Recognition of an antitoxin helix-turn-helix protein by a helical minibinder

A site made mostly of helices poses a particular chemical problem. Most of its backbone hydrogen bonds are already satisfied, so a partner must recognize it largely through side chains, covering nonpolar ones without stranding their charged neighbors away from water. The target here is an antitoxin Xre-like helix-turn-helix domain-containing protein from an unclassified Microbulbifer, and the binder is a 66-residue minibinder. All structures and binding outcomes described below come from a structure prediction model, and none has been measured.

Target sequence: MAIPAHAPQVSEDQVLLEAVLNTADHLGFKKKELSEIIHLDERTLRRRSGLAPQSAEGQLALLLVRAYRSAFVLMGGEEGARTWFATANRAL

Starting binder: SIIDFFAAPDGGLAKFFEKLSKETQLEILERMRRDLEELERQSGAKELIARQAKAAREAIKKLKSQ

Co-folded model of the target and the binder:
């Protein structure tokens, strides 16, 4: 690809990658856990400059980011969203 | 209520949650459930996402029964 098909100030690919990394950080997911969820190994995650929304990995990332934002609204912030995800993970 | 299902008593969550109408809570929960179920299906991350999707389904069921 010689020239991007669309070129906002920051590409959609860069925005999505930042969003999913920030989401994982806010929720306390380790890189390994994020790798399992979106099907990208840790080394690829570190080296990537973007994550295409239309890719399989990008679609998984979008779903996680959207779920986080829903939890954020329901629970009144990042602490609440983190608690919701942590509580669900520890359901015994 | 959904607050009892998800939140610790003193985290500030109850304050924000209490301001949302039942209709708004359901709308957001249904959206979250849908996204988590699709993530579960596509990702195959059985343990981490499946429990989250199940929790969302149960929260919706409980809220509708009230």
């Amino acid at each position: 690809m010689a020239i991007p098909a669309h070129a906002p100030q920051v590409s959609e690919d860069q925005v999505l990658l930042e969003a999913v990394l920030n989401t994982a950080d806010h929720l306390g997911f380790k890189k390994k856990e994020l790798s399992e969820i979106i099907h990208l190994d840790e080394r690829t995650l570190r080296r990537r400059s973007g994550l295409a929304p239309q890719s399989a990995e990008g679609q998984l990332a979008l779903l996680l980011v959207r779920a986080y934002r829903s939890a954020f609204v329901l629970m009144g912030g990042e602490e609440g969203a983190r608690t919701w995800f942590a509580t669900a993970n520890r359901a015994l | 209520s959904i607050i009892d299902f998800f939140a610790a008593p003193d985290g500030g969550l109850a304050k924000f949650f209490e301001k949302l109408s039942k209709e708004t809570q359901l709308e957001i929960l249904e959206r979250m459930r849908r996204d988590l179920e699709e993530l579960e299906r596509q990702s195959g991350a059985k343990e981490l996402i499946a429990r989250q999707a199940k929790a969302a389904r149960e929260a919706i069921k409980k809220l509708k029964s009230q």

In the starting model, binder helix 3 lies along the target helix that bears L63, R66, A67 and L74. The following binder loop passes target I37, and helix 4 returns across target W84, F85 and N89. Helices 1 and 2 meet the surface around target M75. Each design is made from the current lead, initially this starting binder, and compared with it. Residues belong to the binder unless identified as the target's.

Design 1. L48->R and R51->I, both in helix 4, leave predicted affinity about the same. L48 rests on target I37, whereas the arginine reaches target F29 and forms a salt bridge with target E33. I51 gives up a hydrogen bond to the backbone of target N89 and lies against target A88, N89 and L92. The gains and losses may cancel, and the starting binder remains the current lead.

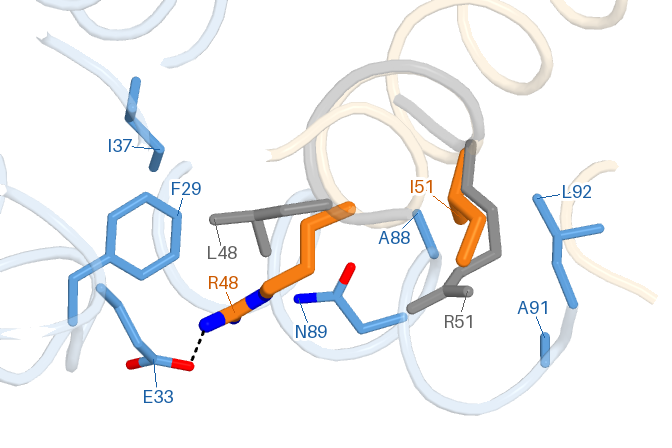
L48->R and R51->I near target F29, E33, I37 and N89, with old side chains gray, new ones orange and target residues blue. Throughout, dashed lines are the polar contacts of just the one model drawn; the text follows the consensus of the predictions, so the two can differ.

Design 2. I2->E and P9->I, in helix 1, give a better predicted binder. Neither position touches the target steadily before or after, so contacts do not explain the gain. Replacing proline may regularize the helix, and glutamate generally suits a helix's amino end. Both substitutions are carried forward.

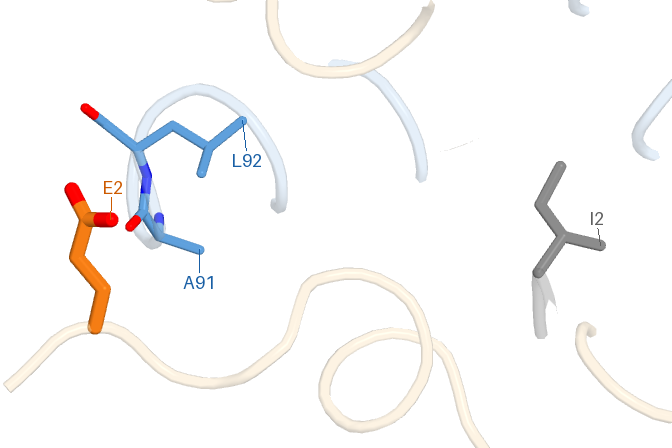
I2->E with target A91 and L92, the old binder superimposed on the new pose.

Design 3. With F17->W in helix 2 and L39->I in helix 3, predicted affinity decreases sharply. Either aromatic residue at position 17 meets target L74. L39, however, fits among target I37, L60, L63 and L64, and of these isoleucine reaches only L63 and L64. R51 also loses its hydrogen bond to the backbone of target N89. Branching closer to the backbone may spoil the fit at position 39, although the tryptophan could contribute. Neither is kept.

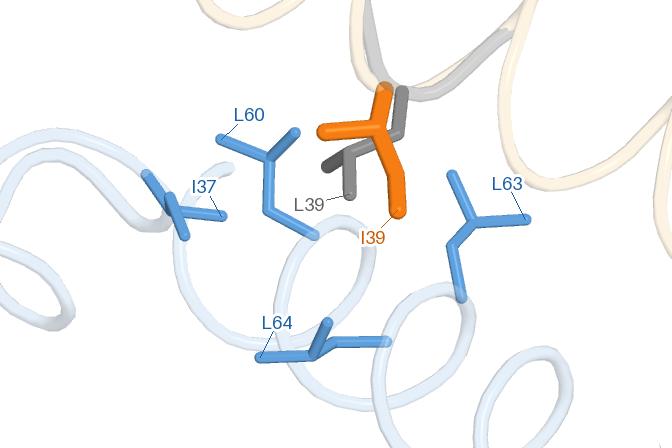
L39->I among target I37, L60, L63 and L64.

Design 4. L29->V and L39->I, both in helix 3, make a much poorer predicted binder. V29 still touches target L74, but I39 again misses target I37, and the binder shifts, taking L48 off target F29 and N89. The shared isoleucine is the likeliest cause of both large losses, suggesting that this hydrophobic patch distinguishes between isomers. The current lead stands.

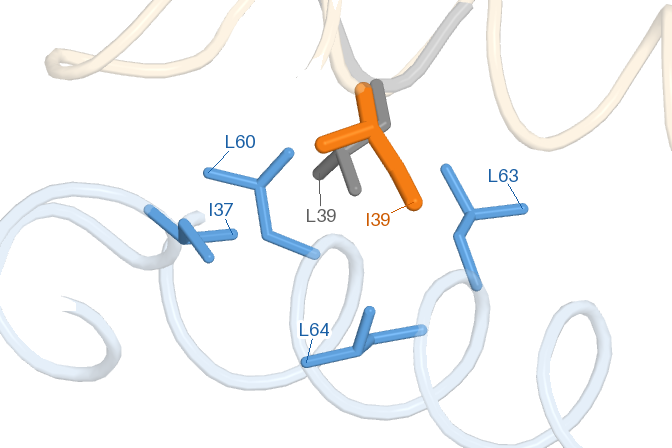
L39->I beside target I37, L60, L63 and L64.

Design 5. On making F17->M in helix 2 and I28->V in helix 3, predicted affinity increases. The smaller valine preserves the contacts with target S70, V73 and L74. M17 leaves target L74 without finding a steady partner, while I9 now meets target M75. Less bulk around target L74 may let the helices settle more comfortably, but the two effects cannot be separated. This design becomes the current lead.

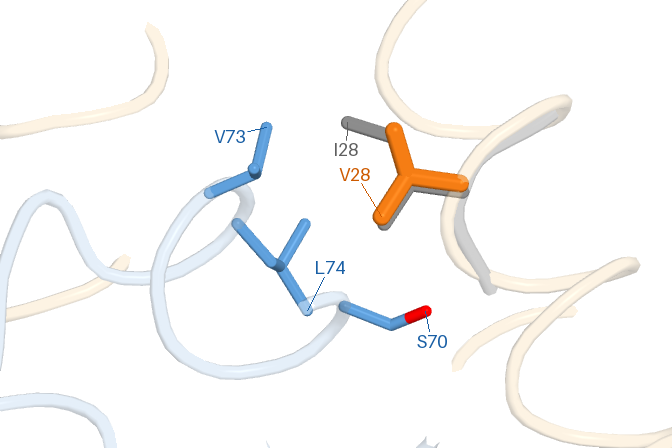
I28->V against target S70, V73 and L74.

Design 6. D35->W in helix 3 and R51->S in helix 4 yield a far poorer predicted binder. In the current lead, D35 lies against target L63 and pairs with the charge of target R66, while R51 hydrogen-bonds to the backbone of target N89. The variant cannot be placed reliably, so its contacts are unknown. Since design 1 tolerates losing R51, suspicion falls more on exchanging the salt bridge for a bulky indole. Both substitutions are discarded.

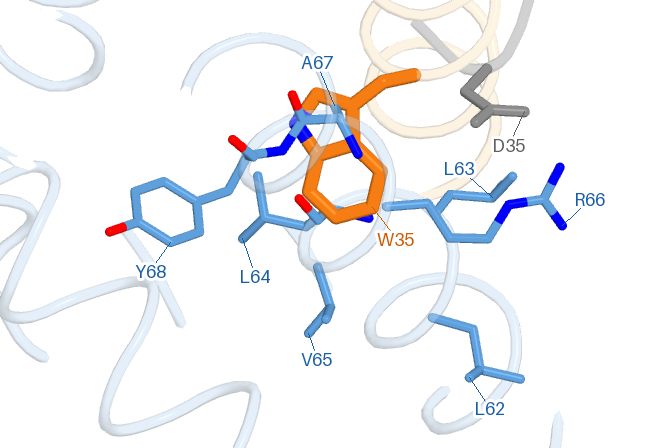
D35->W near target L63, R66 and A67, the variant superimposed on the earlier design's pose.

Design 7. With Q25->F in helix 3 and Q52->E in helix 4, predicted affinity decreases greatly. F25 lies against target L74, which glutamine only grazes. E52 stays beside target F85 but loses glutamine's hydrogen bonds to that residue's backbone and to target N89. A carboxylate cannot donate hydrogen bonds as an amide does, and its charge may be costly beside an aromatic surface, though F25 is not cleared of blame. Neither is retained.

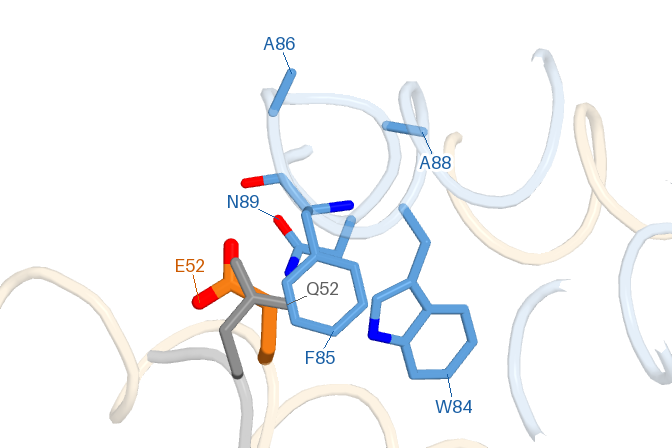
Q52->E near target W84, F85, A88 and N89.

Design 8. S43->I and A45->N, in the loop between helices 3 and 4, produce a much poorer predicted binder. Isoleucine touches target I37, H39 and L60 but lacks serine's hydrogen bond to the backbone of target I37. A45 nestles against target E36 and I37, with a main-chain hydrogen bond to the former, whereas N45 holds no steady contact. The pose shifts, and the loop plausibly needs small residues to approach closely. The current lead is unchanged.

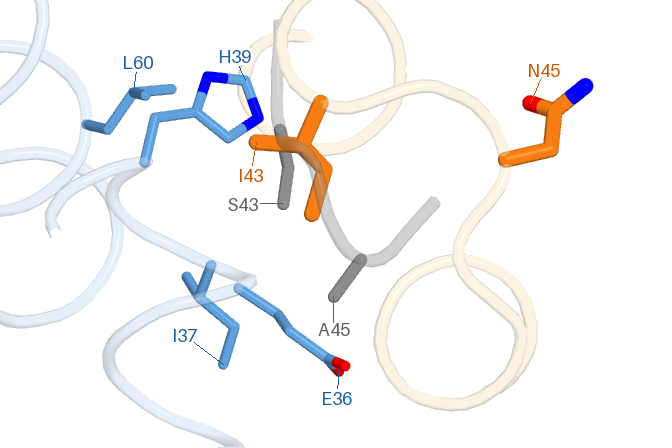
S43->I and A45->N beside target E36, I37, H39 and L60.

Design 9. After S1->D at the amino terminus and D4->I in helix 1, predicted affinity decreases. D4 only brushes target A91, and neither new residue engages the target steadily. Farther away, F16 loses contact with target L74. These small differences offer no clear explanation, and the substitutions are dropped.

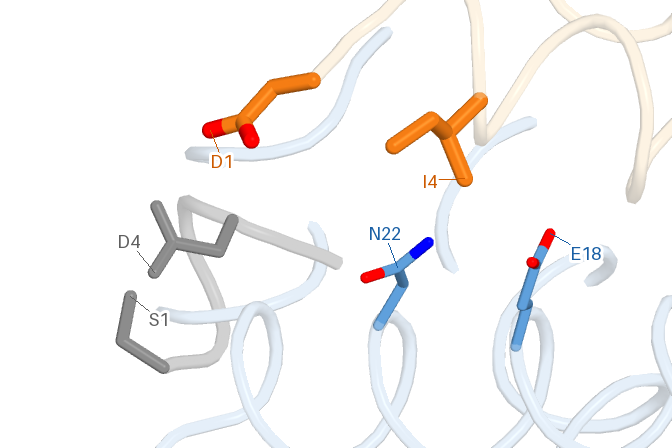
D4->I and S1->D with target E18 and N22, the old binder superimposed on the new pose.

Design 10. L29->M in helix 3 and A45->L in the loop give a far poorer predicted binder. M29 keeps the contact with target L74, and L45 keeps alanine's contacts with target E36 and I37, including the main-chain hydrogen bond. Elsewhere I9 leaves target M75, and M32 exchanges target F85 for target A67. The contacts hardly account for so large a loss, although crowding at position 45 would agree with design 8. Neither substitution is adopted.

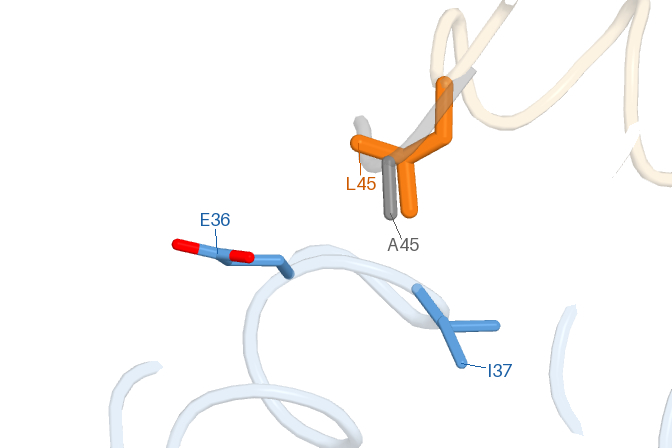
A45->L against target E36 and I37.

Design 11. L13->R in helix 2 and Q52->Y in helix 4 make a better predicted binder. Tyrosine gives up glutamine's hydrogen bonds and spreads across target F29, F85, A88 and N89. R13 loses leucine's contact with target M75, and the binder shifts, bringing M17 onto target V73 and M32 onto target A67 while F5, I9 and F16 shed contacts. A neutral ring filling this partly aromatic site is a plausible source of the gain, though R13 may share in it. Both enter the current lead.

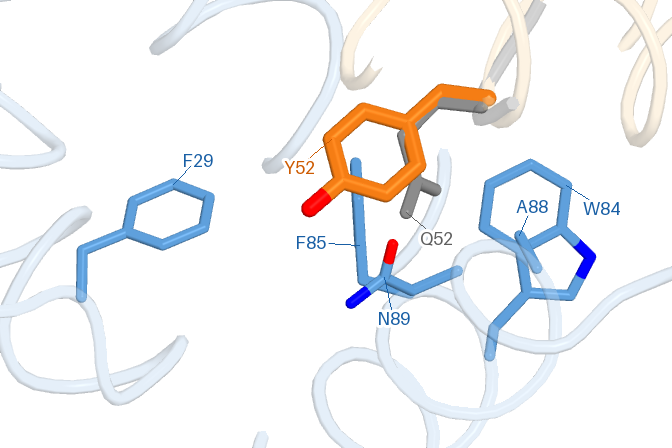
Q52->Y among target F29, W84, F85, A88 and N89.

Design 12. With K15->E in helix 2 and Y52->K in helix 4, predicted affinity decreases steeply. Position 15 has no steady target contact in either form. K52 lies along target W84 and F85 and hydrogen-bonds to the target backbone at W84, F85 and T87, but abandons target F29, A88 and N89. G44 and A45 also lose their main-chain bonds to target E36. The new hydrogen bonds apparently do not repay removing the ring and desolvating a charge. The current lead stays.

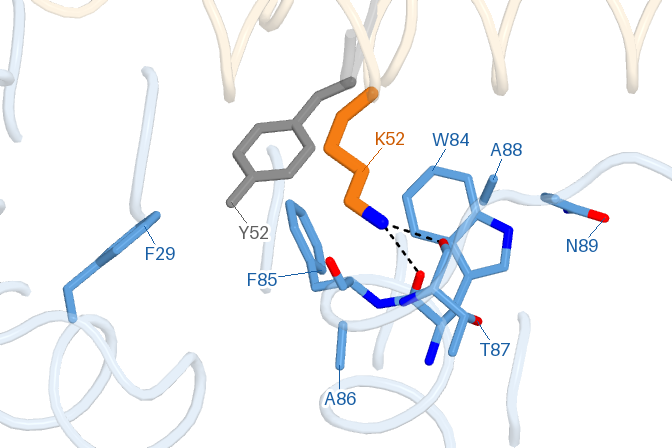
Y52->K near target F29, W84, F85 and T87.

Design 13. L48->Y and I49->F, neighbors in helix 4, give a poorer predicted binder. Y48 leaves target I37, touches target F29 and hydrogen-bonds to target E33. F49 keeps target I37 and adds target L64. The binder moves, however, and M17, Q25 and L39 lose their respective contacts with target V73, L74 and L60. The larger rings may gain local contact at the expense of overall fit, and they are not carried forward.

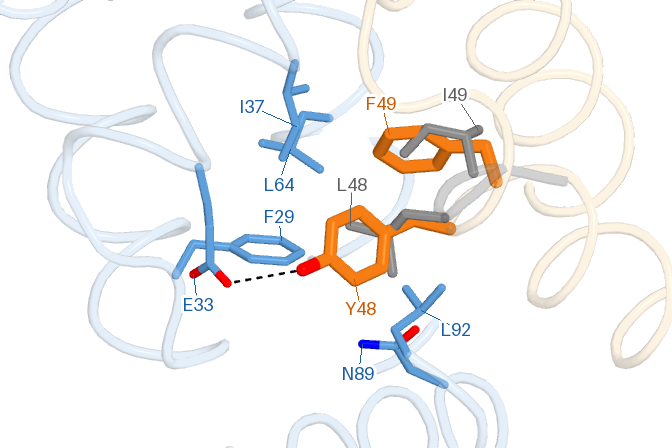
L48->Y and I49->F near target F29, E33, I37, L64 and N89.

Design 14. When A14->G in helix 2 accompanies L48->Y, predicted affinity decreases. Position 14 stays off the interface. Y48 retains target I37 and N89 and adds target F29, but the pose shifts, breaking backbone hydrogen bonds from Q42 to target H39 and from G44 to target E36, while S43 gains one to target H39. A rigid ring may be harder to accommodate here than leucine or the flexible arginine of design 1. The pair is set aside.

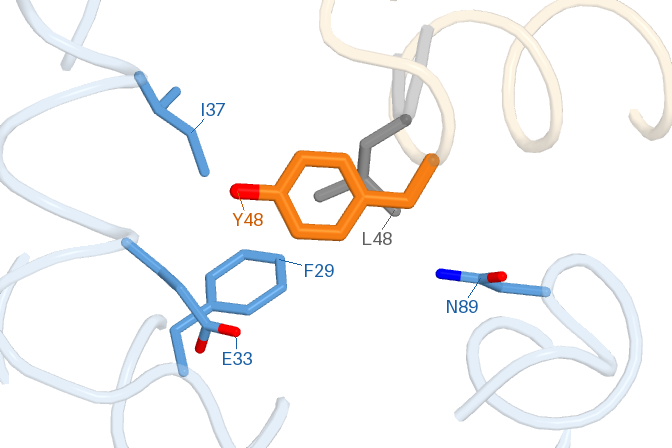
L48->Y beside target F29, E33, I37 and N89.

Design 15. G12->E and A14->G, both in helix 2, give a comparable predicted binder. E12 reaches target M75, which glycine does not, and I9 joins it as the pose shifts. In exchange, M17 leaves target V73 and Y52 leaves target A88. G14 appears tolerable, pointing to Y48 as the likelier liability in design 14. The current lead is retained.

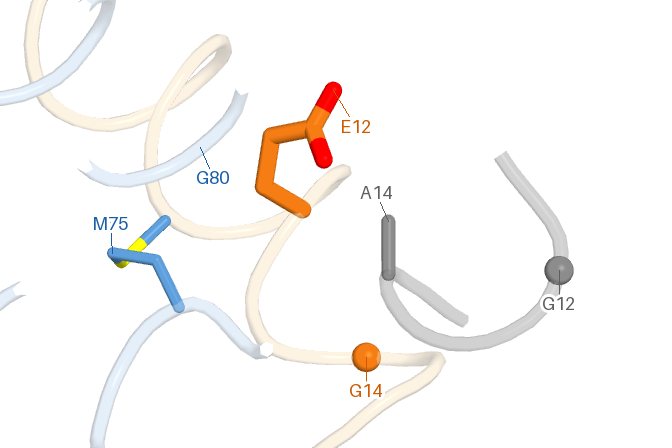
G12->E and A14->G with target M75 and G80, the old binder superimposed on the new pose.

Design 16. D10->Y, in the loop after helix 1, and Q42->Y, at the end of helix 3, leave predicted affinity essentially unchanged. Neither residue at position 10 engages the target. Y42, like glutamine, touches target L60 and hydrogen-bonds to target H39 through its own backbone, which may explain why the side chain matters little. Neither substitution is taken up.

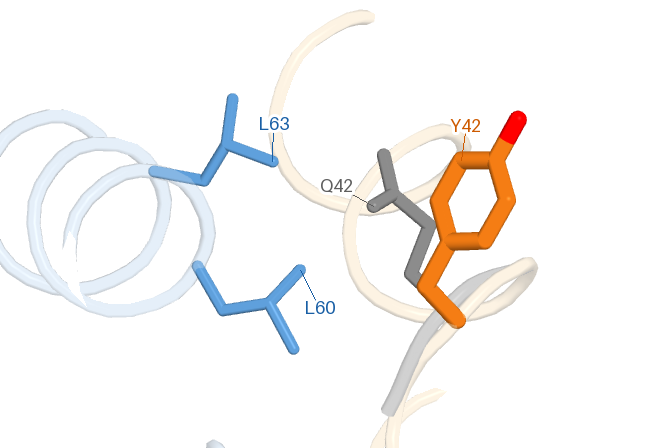
Q42->Y near target L60 and L63.

Design 17. M32->F in helix 3 and Y52->K in helix 4 result in a much poorer predicted binder. F32 keeps methionine's contacts with target A67, S70, A71 and W84 and adds target L74 and L92. K52 again trades the ring's broad coverage for hydrogen bonds to the target backbone. The binder shifts, separating V28 from target S70 and G44 from target E36. Given design 12, lysine could account for the loss, leaving the effect of F32 uncertain. Both are rejected.

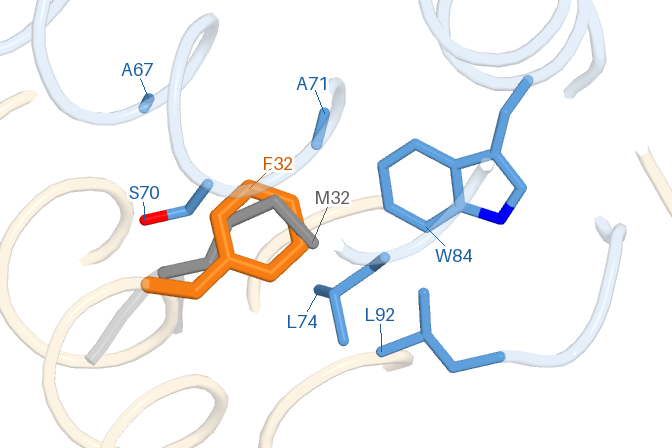
M32->F among target A67, S70, A71, L74, W84 and L92.

Design 18. With D10->Y in the loop and I49->F in helix 4, predicted affinity holds about level. Y10 finds no steady partner, and F49 again spans target I37 and L64. In the shifted pose L36 gains target W84, while L39 loses target L60 and S43 loses its hydrogen bond to target I37. F49 thus seems acceptable, which further implicates Y48 in design 13. The current lead remains in place.

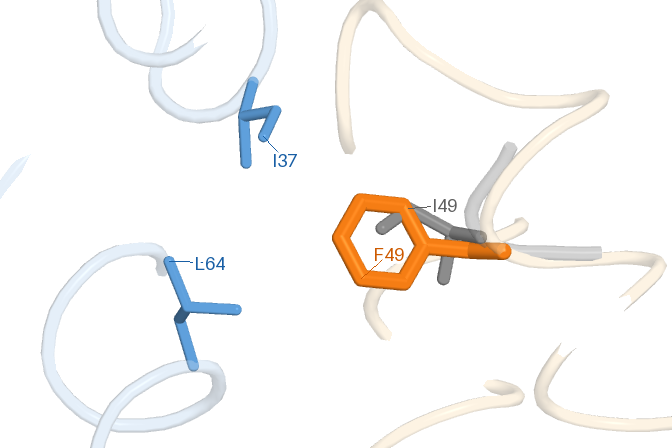
I49->F against target I37 and L64.

Design 19. F5->A in helix 1 and Q42->Y in helix 3 produce a roughly equivalent predicted binder. Alanine loses the ring's contact with target R69, and M17 slips off target V73, while Y42 preserves the interactions with target H39 and L60. The F5 contact therefore appears dispensable. Neither change is carried forward.

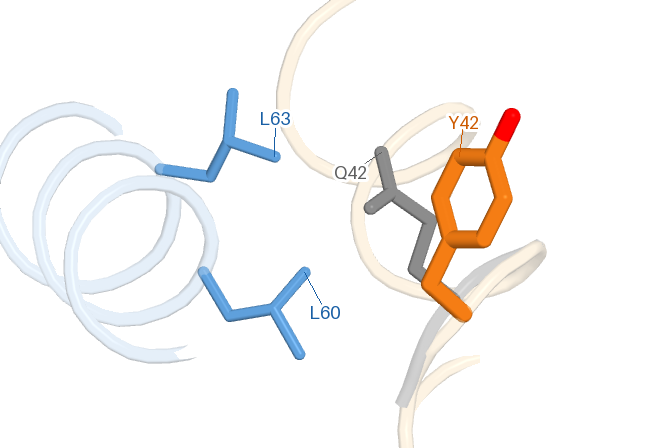
Q42->Y beside target L60 and L63.

The best design overall is design 11, a far better predicted binder than the starting sequence, with a confidently modelled interface. It carries I2->E, P9->I, L13->R, F17->M, I28->V and Q52->Y.

Final binder: SEIDFFAAIDGGRAKFMEKLSKETQLEVLERMRRDLEELERQSGAKELIARYAKAAREAIKKLKSQ

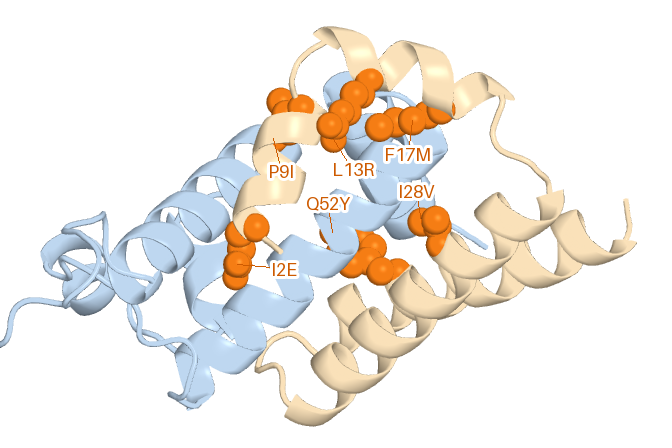
The final complex, with the target pale blue, the binder pale orange and side chains that differ from the start shown as orange spheres.

The predictions favor a binder that lays a largely aliphatic face of helix 3 along the target: V28 and L29 at target L74, M32 between target A67 and W84, and L39 among target I37, L60, L63 and L64. Beside this face, D35 supplies a negative charge for target R66. The following loop fares best with small residues, S43, G44 and A45, that can hydrogen-bond to the target backbone at E36 and I37. On helix 4, the favored arrangement is leucine at position 48 and a neutral aromatic ring, tyrosine, at position 52 against target F29 and F85. Positions 5, 10, 42 and 49 appear more permissive, and the gain with E2 and I9 suggests that residues outside the interface also matter.

Because the substitutions come in pairs, individual assignments remain inferences. The predictions argue most consistently against isoleucine at position 39, a larger residue at 45, tyrosine at 48 and a charge of either sign at 52, and more tentatively against giving up the D35 salt bridge. They favor side chains that fit their own patch while leaving the rest of the interface seated.